The target is an allene oxide cyclase barrel-like domain-containing protein.

Target sequence: MQIAGVDLYINHPRVALGSPDWIPDDLDLDGKPATSSDTHVILRAQAQTVLIKVRLFRDHGEGVATDSSFTTVLDQTLYLADRRFAVGDVLGESRFVKYIGGPQRWHARISVDDPDGYAHAIDVVLRPES

Starting minibinder: SNKGGILVKRDKQGILSVVTMGTPSDLDLDDPVEYLLSVVKDYPKIKEIRISADPASNTPPMREFMRKLAKRLREAGVKVKLLN

Predicted starting complex, target first:
């Protein structure tokens, strides 16, 4: 089920998704479209010229279909200590924040419209880990 | 609404801007109170919180939610200004 949809203006071509507490400063994409720590995903997104679209979905096991033209760039567990999910650029001054409840550990599947360039649209599917 | 959440922005003047999005049931009053107090604690340069609603969500129920949010933050000692 889609639980959020936000249009974001970002000032840096990297977007951080995950815990709202800290943004790691040592995550290197190393040519990949996305990379992560236990708490955050960093990915390339289009800064400044357009708003980027981020959709957030919660999956309780029924399966969530996202846009079939998107490419999954990351598929792993995130630790969300306060059970909130945030999205914003790596400068961290402006962030969309949503309480998602549930457990602290969430399987995240992140898909983008342009894995080889700068994403304009990002789908995040969160499934609670029991 | 699919846009339930808050957009939070700090500025250099010590203003924390908060935009409420979605419906009051999407936000749950206790969550934004807890989160915003943690931000103020973590960033002592914040002098004031300003709360507004996203234009698509600026309804009488949302404005009542915003009043309750402001009251809870003020009871905790935070300076709060409601916009709209």
């Amino acid at each position: 089920m889609q639980i959020a949809g936000v249009d974001l203006y970002i000032n840096h071509p990297r977007v951080a998704l995950g815990s709202p507490d800290w943004i790691p400063d040592d995550l290197d994409l190393d040519g990949k479209p996305a990379t992560s720590s236990d708490t955050h995903v960093i990915l390339r997104a289009q800064a400044q010229t357009v708003l980027i679209k981020v959709r957030l979905f919660r999956d309780h096991g029924e399966g969530v279909a996202t846009d079939s033209s998107f490419t999954t760039v990351l598929d792993q567990t995130l630790y969300l200590a306060d059970r909130r999910f945030a999205v914003g650029d790596v400068l961290g001054e402006s962030r969309f924040v949503k309480y998602i409840g549930g457990p602290q550990r969430w399987h995240a599947r992140i898909s983008v419209d342009d894995p080889d360039g700068y994403a304009h649209a990002i789908d995040v599917v969160l499934r609670p880990e029991s | 609404s699919n846009k339930g959440g808050i957009l939070v922005k700090r500025d250099k003047q010590g203003i924390l801007s908060v935009v409420t999005m979605g419906t009051p049931s999407d936000l749950d009053l206790d969550d934004p109170v807890e989160y915003l107090l943690s931000v103020v604690k973590d960033y002592p340069k914040i002098k004031e919180i300003r709360i507004s609603a996203d234009p698509a969500s600026n309804t009488p129920p949302m404005r009542e939610f915003m009043r309750k949010l402001a009251k809870r933050l003020r009871e905790a000692g935070v300076k709060v200004k409601l916009l709209n």

All structures and outcomes described here are computed predictions, judged at the binding interface, rather than measurements.

## Mutant 1: K3Q + L7P

Binder Lys3, in a loop, only grazes target Ala4, Gly5 and Phe96, while Leu7, in the binder's first strand, rests against target Arg95 and Phe96. With K3Q + L7P, the interaction is predicted to be severely undermined, and the starting sequence remains the working design.

The mutant has no reliable binding geometry. Proline is the likelier cause, since it fits poorly in a strand and cannot reproduce leucine's hydrophobic reach.

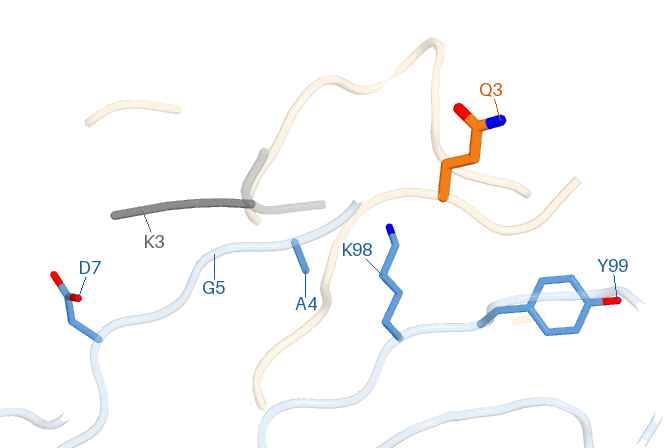
K3Q overlaid on the earlier pose near target Ala4, Gly5 and Lys98, with the old side chain gray, the new one orange and target residues blue. The close-ups each come from a single predicted structure, whose polar contacts are dashed; the text counts only contacts that most of the models share.

## Mutant 2: D28N + P32A

Neither binder Asp28, in a loop, nor Pro32, in the first helix, has a lasting contact with the target. The D28N + P32A mutant is predicted to bind far better and becomes the working design.

Asn28 now lies against target Tyr99, while Ala32 makes no steady contact. Nearby, binder Asp31 exchanges a backbone hydrogen bond to target Arg84 for packing against that residue. A neutral amide may sit beside the aromatic ring more comfortably than a carboxylate, and removing proline may let the helix adjust. Either substitution could account for the gain.

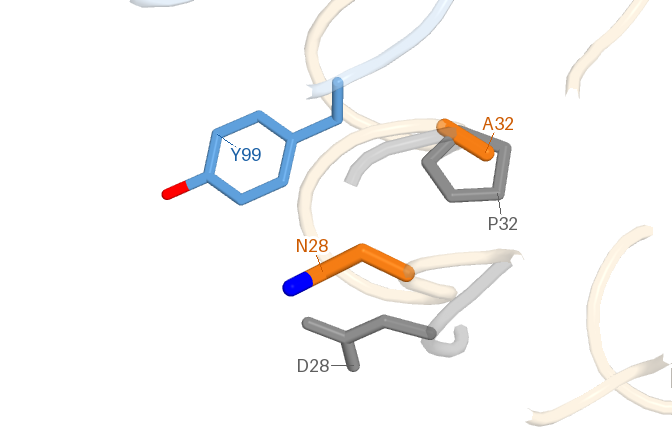
D28N + P32A, shown with target Tyr99.

## Mutant 3: N2D + L7S + K9L

In the working design, binder Asn2 touches target Gln2 and forms a backbone hydrogen bond with Gly5. Binder Leu7 meets target Arg95 and Phe96, and Lys9 meets target Ser94. A binder with N2D + L7S + K9L should bind much less avidly than the working design and is set aside.

No dependable complex emerges. Serine is small and polar, so it probably leaves Phe96 uncovered, although the other substitutions may contribute.

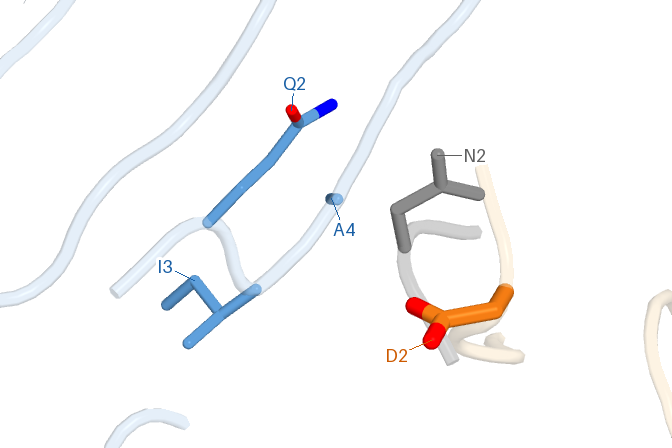
N2D beside target Gln2, Ile3 and Ala4.

## Mutant 4: I6L + V8F

Binder Ile6 and Val8 form backbone hydrogen bonds with target Val97 and Arg95, respectively, pairing strand with strand. In silico, I6L + V8F should lower affinity sharply, so the working design stands.

The binder's placement becomes uncertain. Even a backbone contact depends on the side chain: isoleucine and valine branch at the beta carbon, which favors an extended strand. Both replacements lack that branch, and phenylalanine adds bulk.

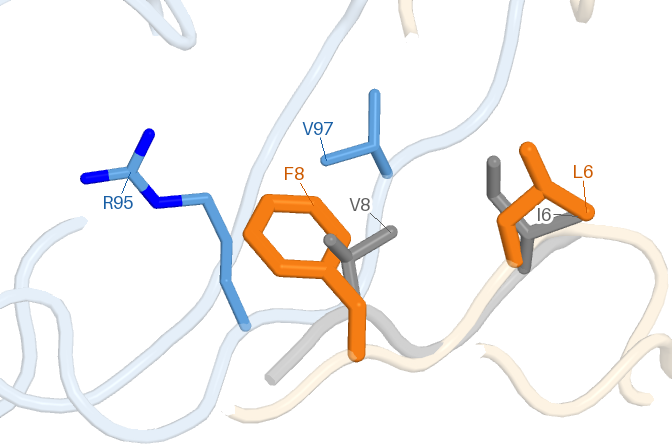
I6L + V8F with target Arg95 and Val97.

## Mutant 5: S1T + I6D + Y35R

Binder Ser1 brushes target Gln2 and Ile3, Ile6 pairs with target Val97, and Tyr35, on the first helix, nestles against target Pro20, Arg84 and Val97. Due to S1T + I6D + Y35R, the modelled interaction is greatly weakened, and none of the substitutions is kept.

The prediction settles on no clear arrangement. Aspartate is a poor strand former, and Arg35 would bring a positive charge close to target Arg84. Either seems more disruptive than the mild change at the terminus.

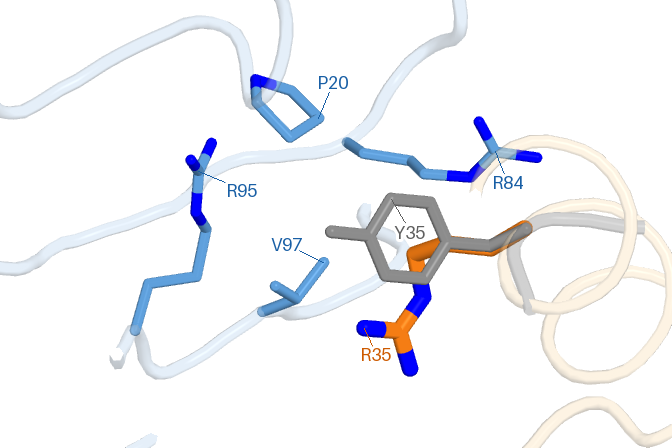
Y35R overlaid on the earlier pose, with target Pro20, Arg84, Arg95 and Val97.

## Mutant 6: V8A + Y35R

Binder Val8 pairs with target Arg95, and Tyr35 covers the target patch formed by Pro20, Arg84 and Val97. The V8A + Y35R mutant is dropped, with much poorer predicted binding.

Its position on the target is unresolved. Alanine supports a strand less well than valine, while arginine replaces a flat ring with a flexible, charged chain. The strand and helix contacts may therefore suffer together.

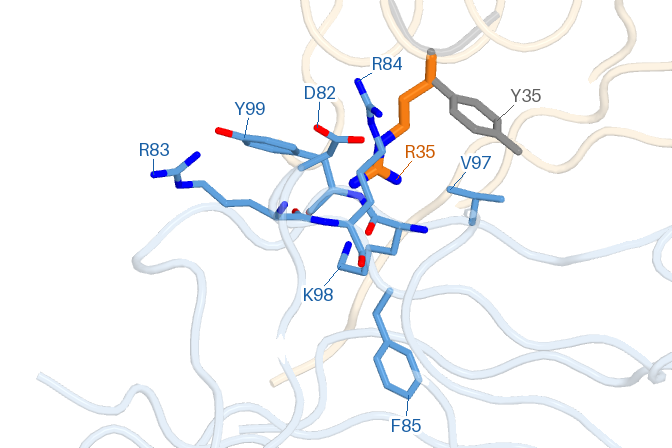
Y35R superimposed on the earlier pose, near target Asp82, Arg84, Val97 and Tyr99.

## Mutant 7: I6Y + V8N + N28F

Binder Ile6 and Val8 hold the backbone pairing with target Val97 and Arg95, and Asn28 touches target Tyr99. With I6Y + V8N + N28F, the binder is expected to bind far less avidly than the working design, which is retained.

No trustworthy binding mode is found. Both beta-branched residues are again gone, and asparagine favors turns over strands. This could mask any benefit of placing a phenylalanine ring beside Tyr99.

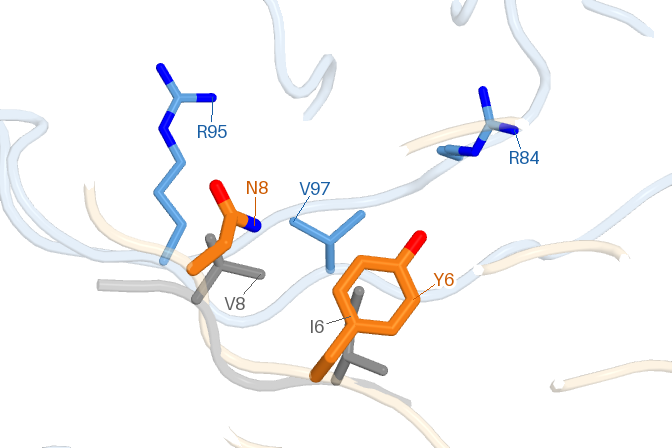
I6Y + V8N near target Arg84, Arg95 and Val97.

## Mutant 8: K3A + Y35L

Binder Lys3 makes only glancing contact with the target, whereas Tyr35 lies against target Pro20, Arg84 and Val97. In silico, K3A + Y35L should reduce affinity greatly, and the pair is discarded.

The complex is poorly defined. Since Lys3 touches so little, suspicion falls on position 35. Leucine is hydrophobic, but it lacks the broad aromatic face that suits proline and arginine neighbors.

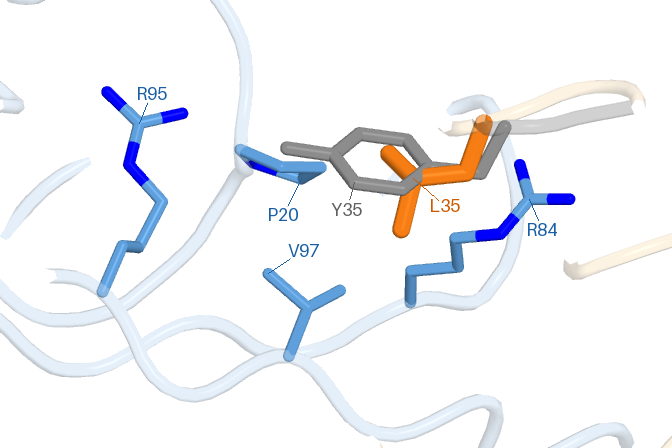
Y35L with target Pro20, Arg84, Arg95 and Val97.

## Mutant 9: G4S + V8R + Y35I

Binder Gly4, in the loop before the first strand, makes a backbone hydrogen bond to target Lys98. Binder Val8 pairs with target Arg95, and Tyr35 sits over target Pro20, Arg84 and Val97. G4S + V8R + Y35I is predicted to undermine the interaction badly and is not carried forward.

The binder finds no convincing seat. Serine restricts the loop, Arg8 puts a like charge near Arg95, and isoleucine removes the aromatic ring. Each is a plausible cause.

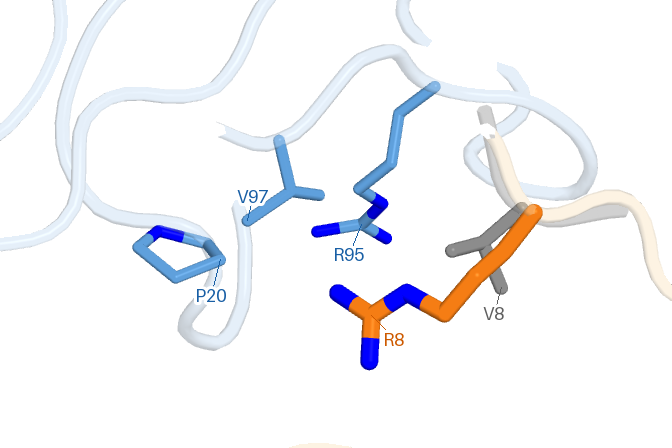
V8R placed on the earlier pose, with target Pro20, Arg95 and Val97.

## Mutant 10: G4L + E34Q

Binder Gly4 hydrogen-bonds to target Lys98, and Glu34, on the first helix, forms a salt bridge with target Arg84. The G4L + E34Q mutant is predicted to bind much worse, leaving the working design in place.

Its docking is uncertain. Glutamine keeps roughly the shape of glutamate but lacks the charge needed for a salt bridge. Leucine may also crowd a loop that relies on glycine's small size and backbone freedom.

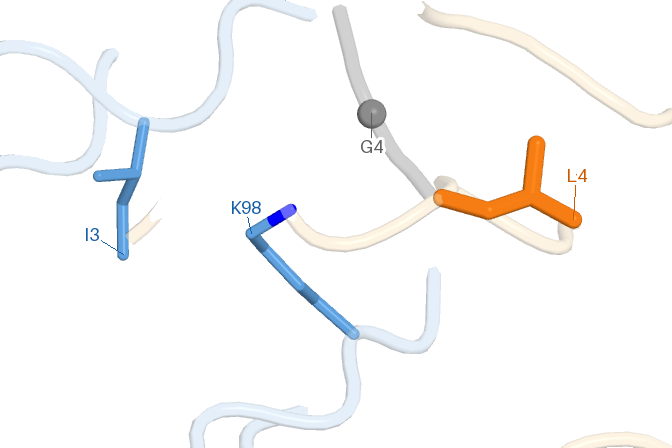
G4L overlaid on the earlier pose beside target Ile3 and Lys98.

## Mutant 11: L7P + E34D + D42R

Binder Leu7 contacts target Arg95 and Phe96, Glu34 bridges to target Arg84, and Asp42, later in the helix, has no steady target partner. A binder carrying L7P + E34D + D42R should bind far less avidly than the working design and is rejected.

As in mutant 1, which shares L7P, no reliable complex forms. A distorted strand is the simplest explanation, so the result says little about whether the shorter Asp34 could reach Arg84.

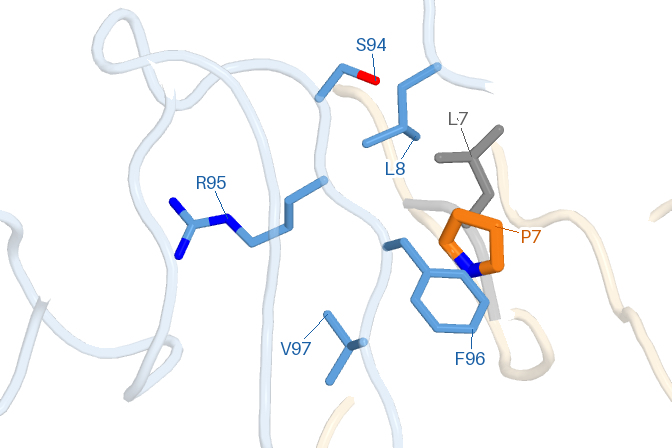
L7P superimposed on the earlier pose, with target Ser94, Arg95, Phe96 and Val97.

## Mutant 12: I6E + D31Y

Binder Ile6 pairs with target Val97. Binder Asp31, on the first helix, touches target Arg84 and Tyr99 and forms a salt bridge with the arginine. In silico, I6E + D31Y should cause a large fall in affinity, so neither substitution is adopted.

The binding geometry cannot be established. Tyrosine gives up the charge that complements Arg84, and glutamate replaces a branched hydrophobic strand residue with a charged one. Both changes could matter.

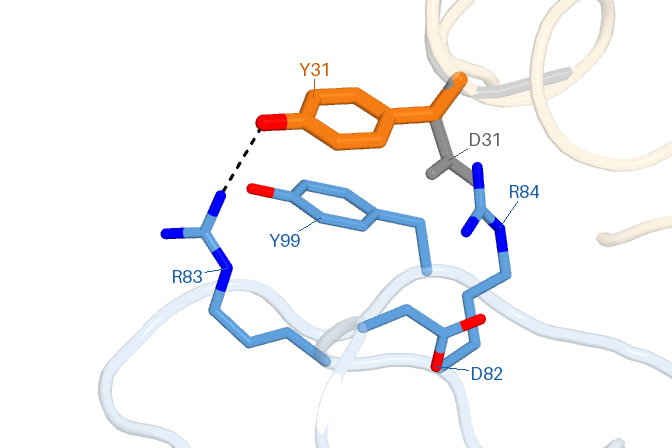
D31Y among target Asp82, Arg83, Arg84 and Tyr99.

## Mutant 13: I6T + L7M + N28A

Binder Ile6 pairs with target Val97, Leu7 leans on target Arg95 and Phe96, and Asn28 meets target Tyr99. Due to I6T + L7M + N28A, the computed interaction is much weaker, and the working design is unchanged.

Here the complex remains well defined. Thr6 keeps the backbone bond to Val97, perhaps because it too is beta-branched, and Met7 keeps leucine's partners while also reaching target Leu8. Ala28, however, only skims Tyr99. Binder Arg10 loses its hydrogen bond to the backbone of target Gly92, while Asp31 regains its backbone bond to target Arg84. This partly reverses the changes seen in mutant 2, suggesting that the Tyr99 contact matters, though the strand substitutions may share the cost.

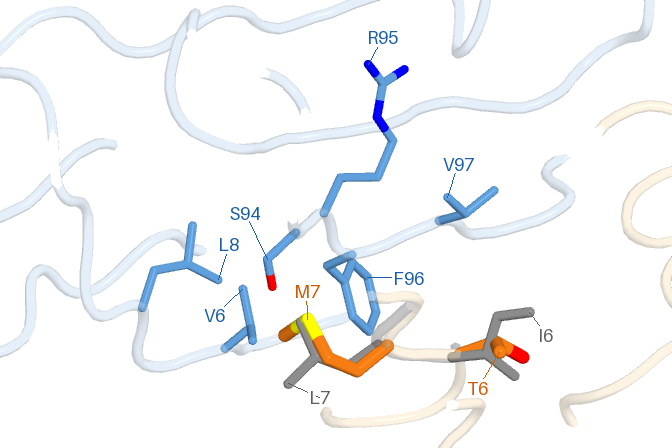
I6T + L7M with target Val6, Leu8, Arg95, Phe96 and Val97.

## Mutant 14: K9S + R10N

Binder Lys9 lies against target Ser94. Binder Arg10 pairs backbone to backbone with target Glu93 and also hydrogen-bonds to the backbone of target Gly92. The K9S + R10N mutant is predicted to bind worse and is dropped.

Ser9 stays against Ser94 and adds a hydrogen bond to it. Asn10 preserves the pairing with Glu93 but loses the Gly92 bond, and binder Asn2 no longer rests on target Gln2. The new bond apparently fails to compensate, perhaps because long, positive side chains better suit this acidic end of the site.

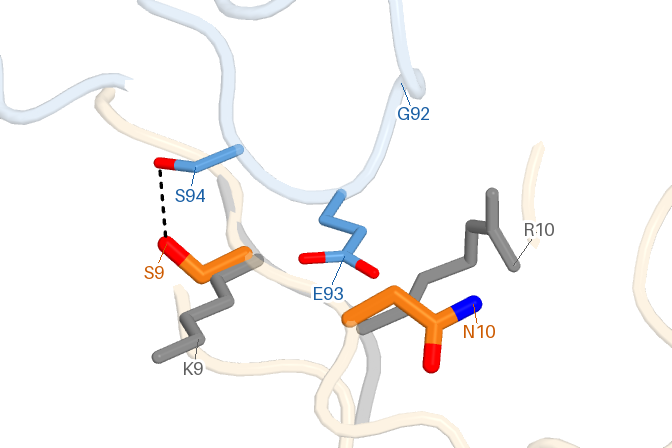
K9S + R10N alongside target Gly92, Glu93 and Ser94.

## Mutant 15: G4D + G5L

Binder Gly4 bonds to target Lys98, and Gly5, at the start of the strand, lightly touches target Phe96, Val97 and Lys98. With G4D + G5L, the binder should bind much less avidly than the working design, which stays.

No credible placement is obtained. Although aspartate could in principle attract Lys98, these glycines probably allow a close approach that larger residues obstruct.

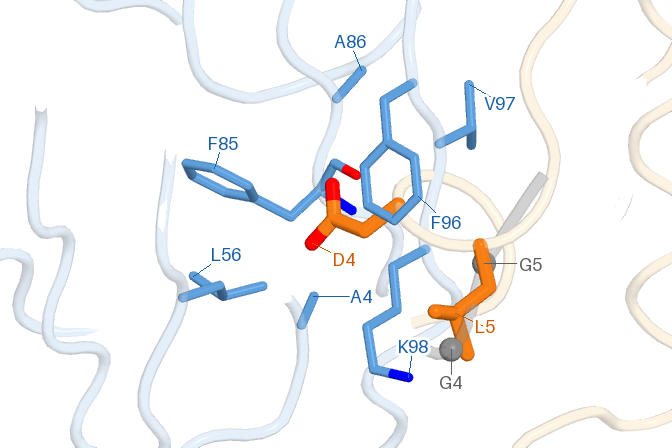
G4D + G5L overlaid on the earlier pose, near target Ala4, Phe96, Val97 and Lys98.

## Mutant 16: T23S + Y43H + K68E

Binder Thr23 and Tyr43 lie in loops and Lys68 in the second helix, all without steady target contacts. In silico, T23S + Y43H + K68E should raise affinity, and this mutant becomes the working design.

The new residues make no steady contacts either, although binder Asn2 gains a backbone hydrogen bond with target Ala4. The effect is presumably indirect; the contacts do not explain it or single out a substitution.

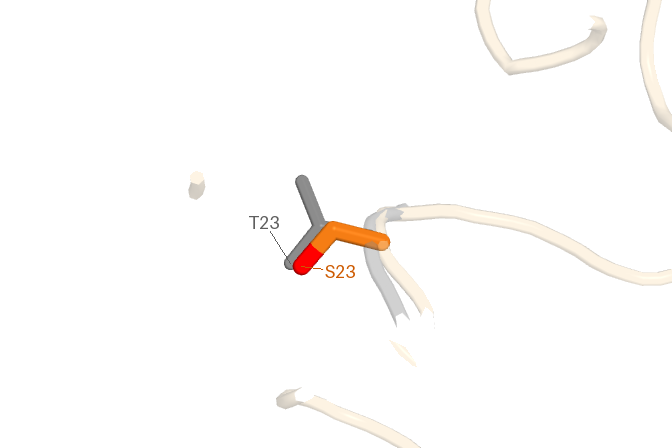
T23S, with no target residue close enough to be shown.

## The resulting design

The best design overall is mutant 16, which carries T23S + D28N + P32A + Y43H + K68E. It has a confidently modelled interface and is predicted to bind far better than the starting sequence.

Final sequence: SNKGGILVKRDKQGILSVVTMGSPSDLNLDDAVEYLLSVVKDHPKIKEIRISADPASNTPPMREFMRELAKRLREAGVKVKLLN

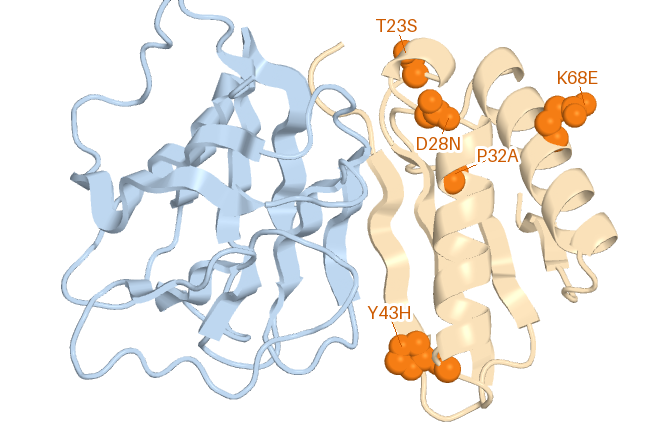
The final complex, with the target pale blue, the binder pale orange and side chains that differ from the start as orange spheres.

## What the target wants

Because every mutant combines substitutions, preferences at single positions are inferences. The predictions favor a binder strand whose Ile6, Val8 and Arg10 pair with target Val97, Arg95 and Glu93. This seems best served by beta-branched hydrophobic residues at 6 and 8, leucine at 7 against target Phe96, and long basic residues at 9 and 10. Binder Met21 adds hydrophobic contact with target Val6 and Phe96, while Asn2 and a flexible Gly4 engage target Ala4 and Lys98.

Around target Arg84, the predictions favor acidic binder residues at 31 and 34, an aromatic Tyr35 that also meets target Pro20 and Val97, and a neutral Asn28 against target Tyr99. They disfavor proline or serine at 7, charged residues at 6 and 8, side chains in place of the glycines at 4 and 5, and loss of the ring or the negative charges beside Arg84.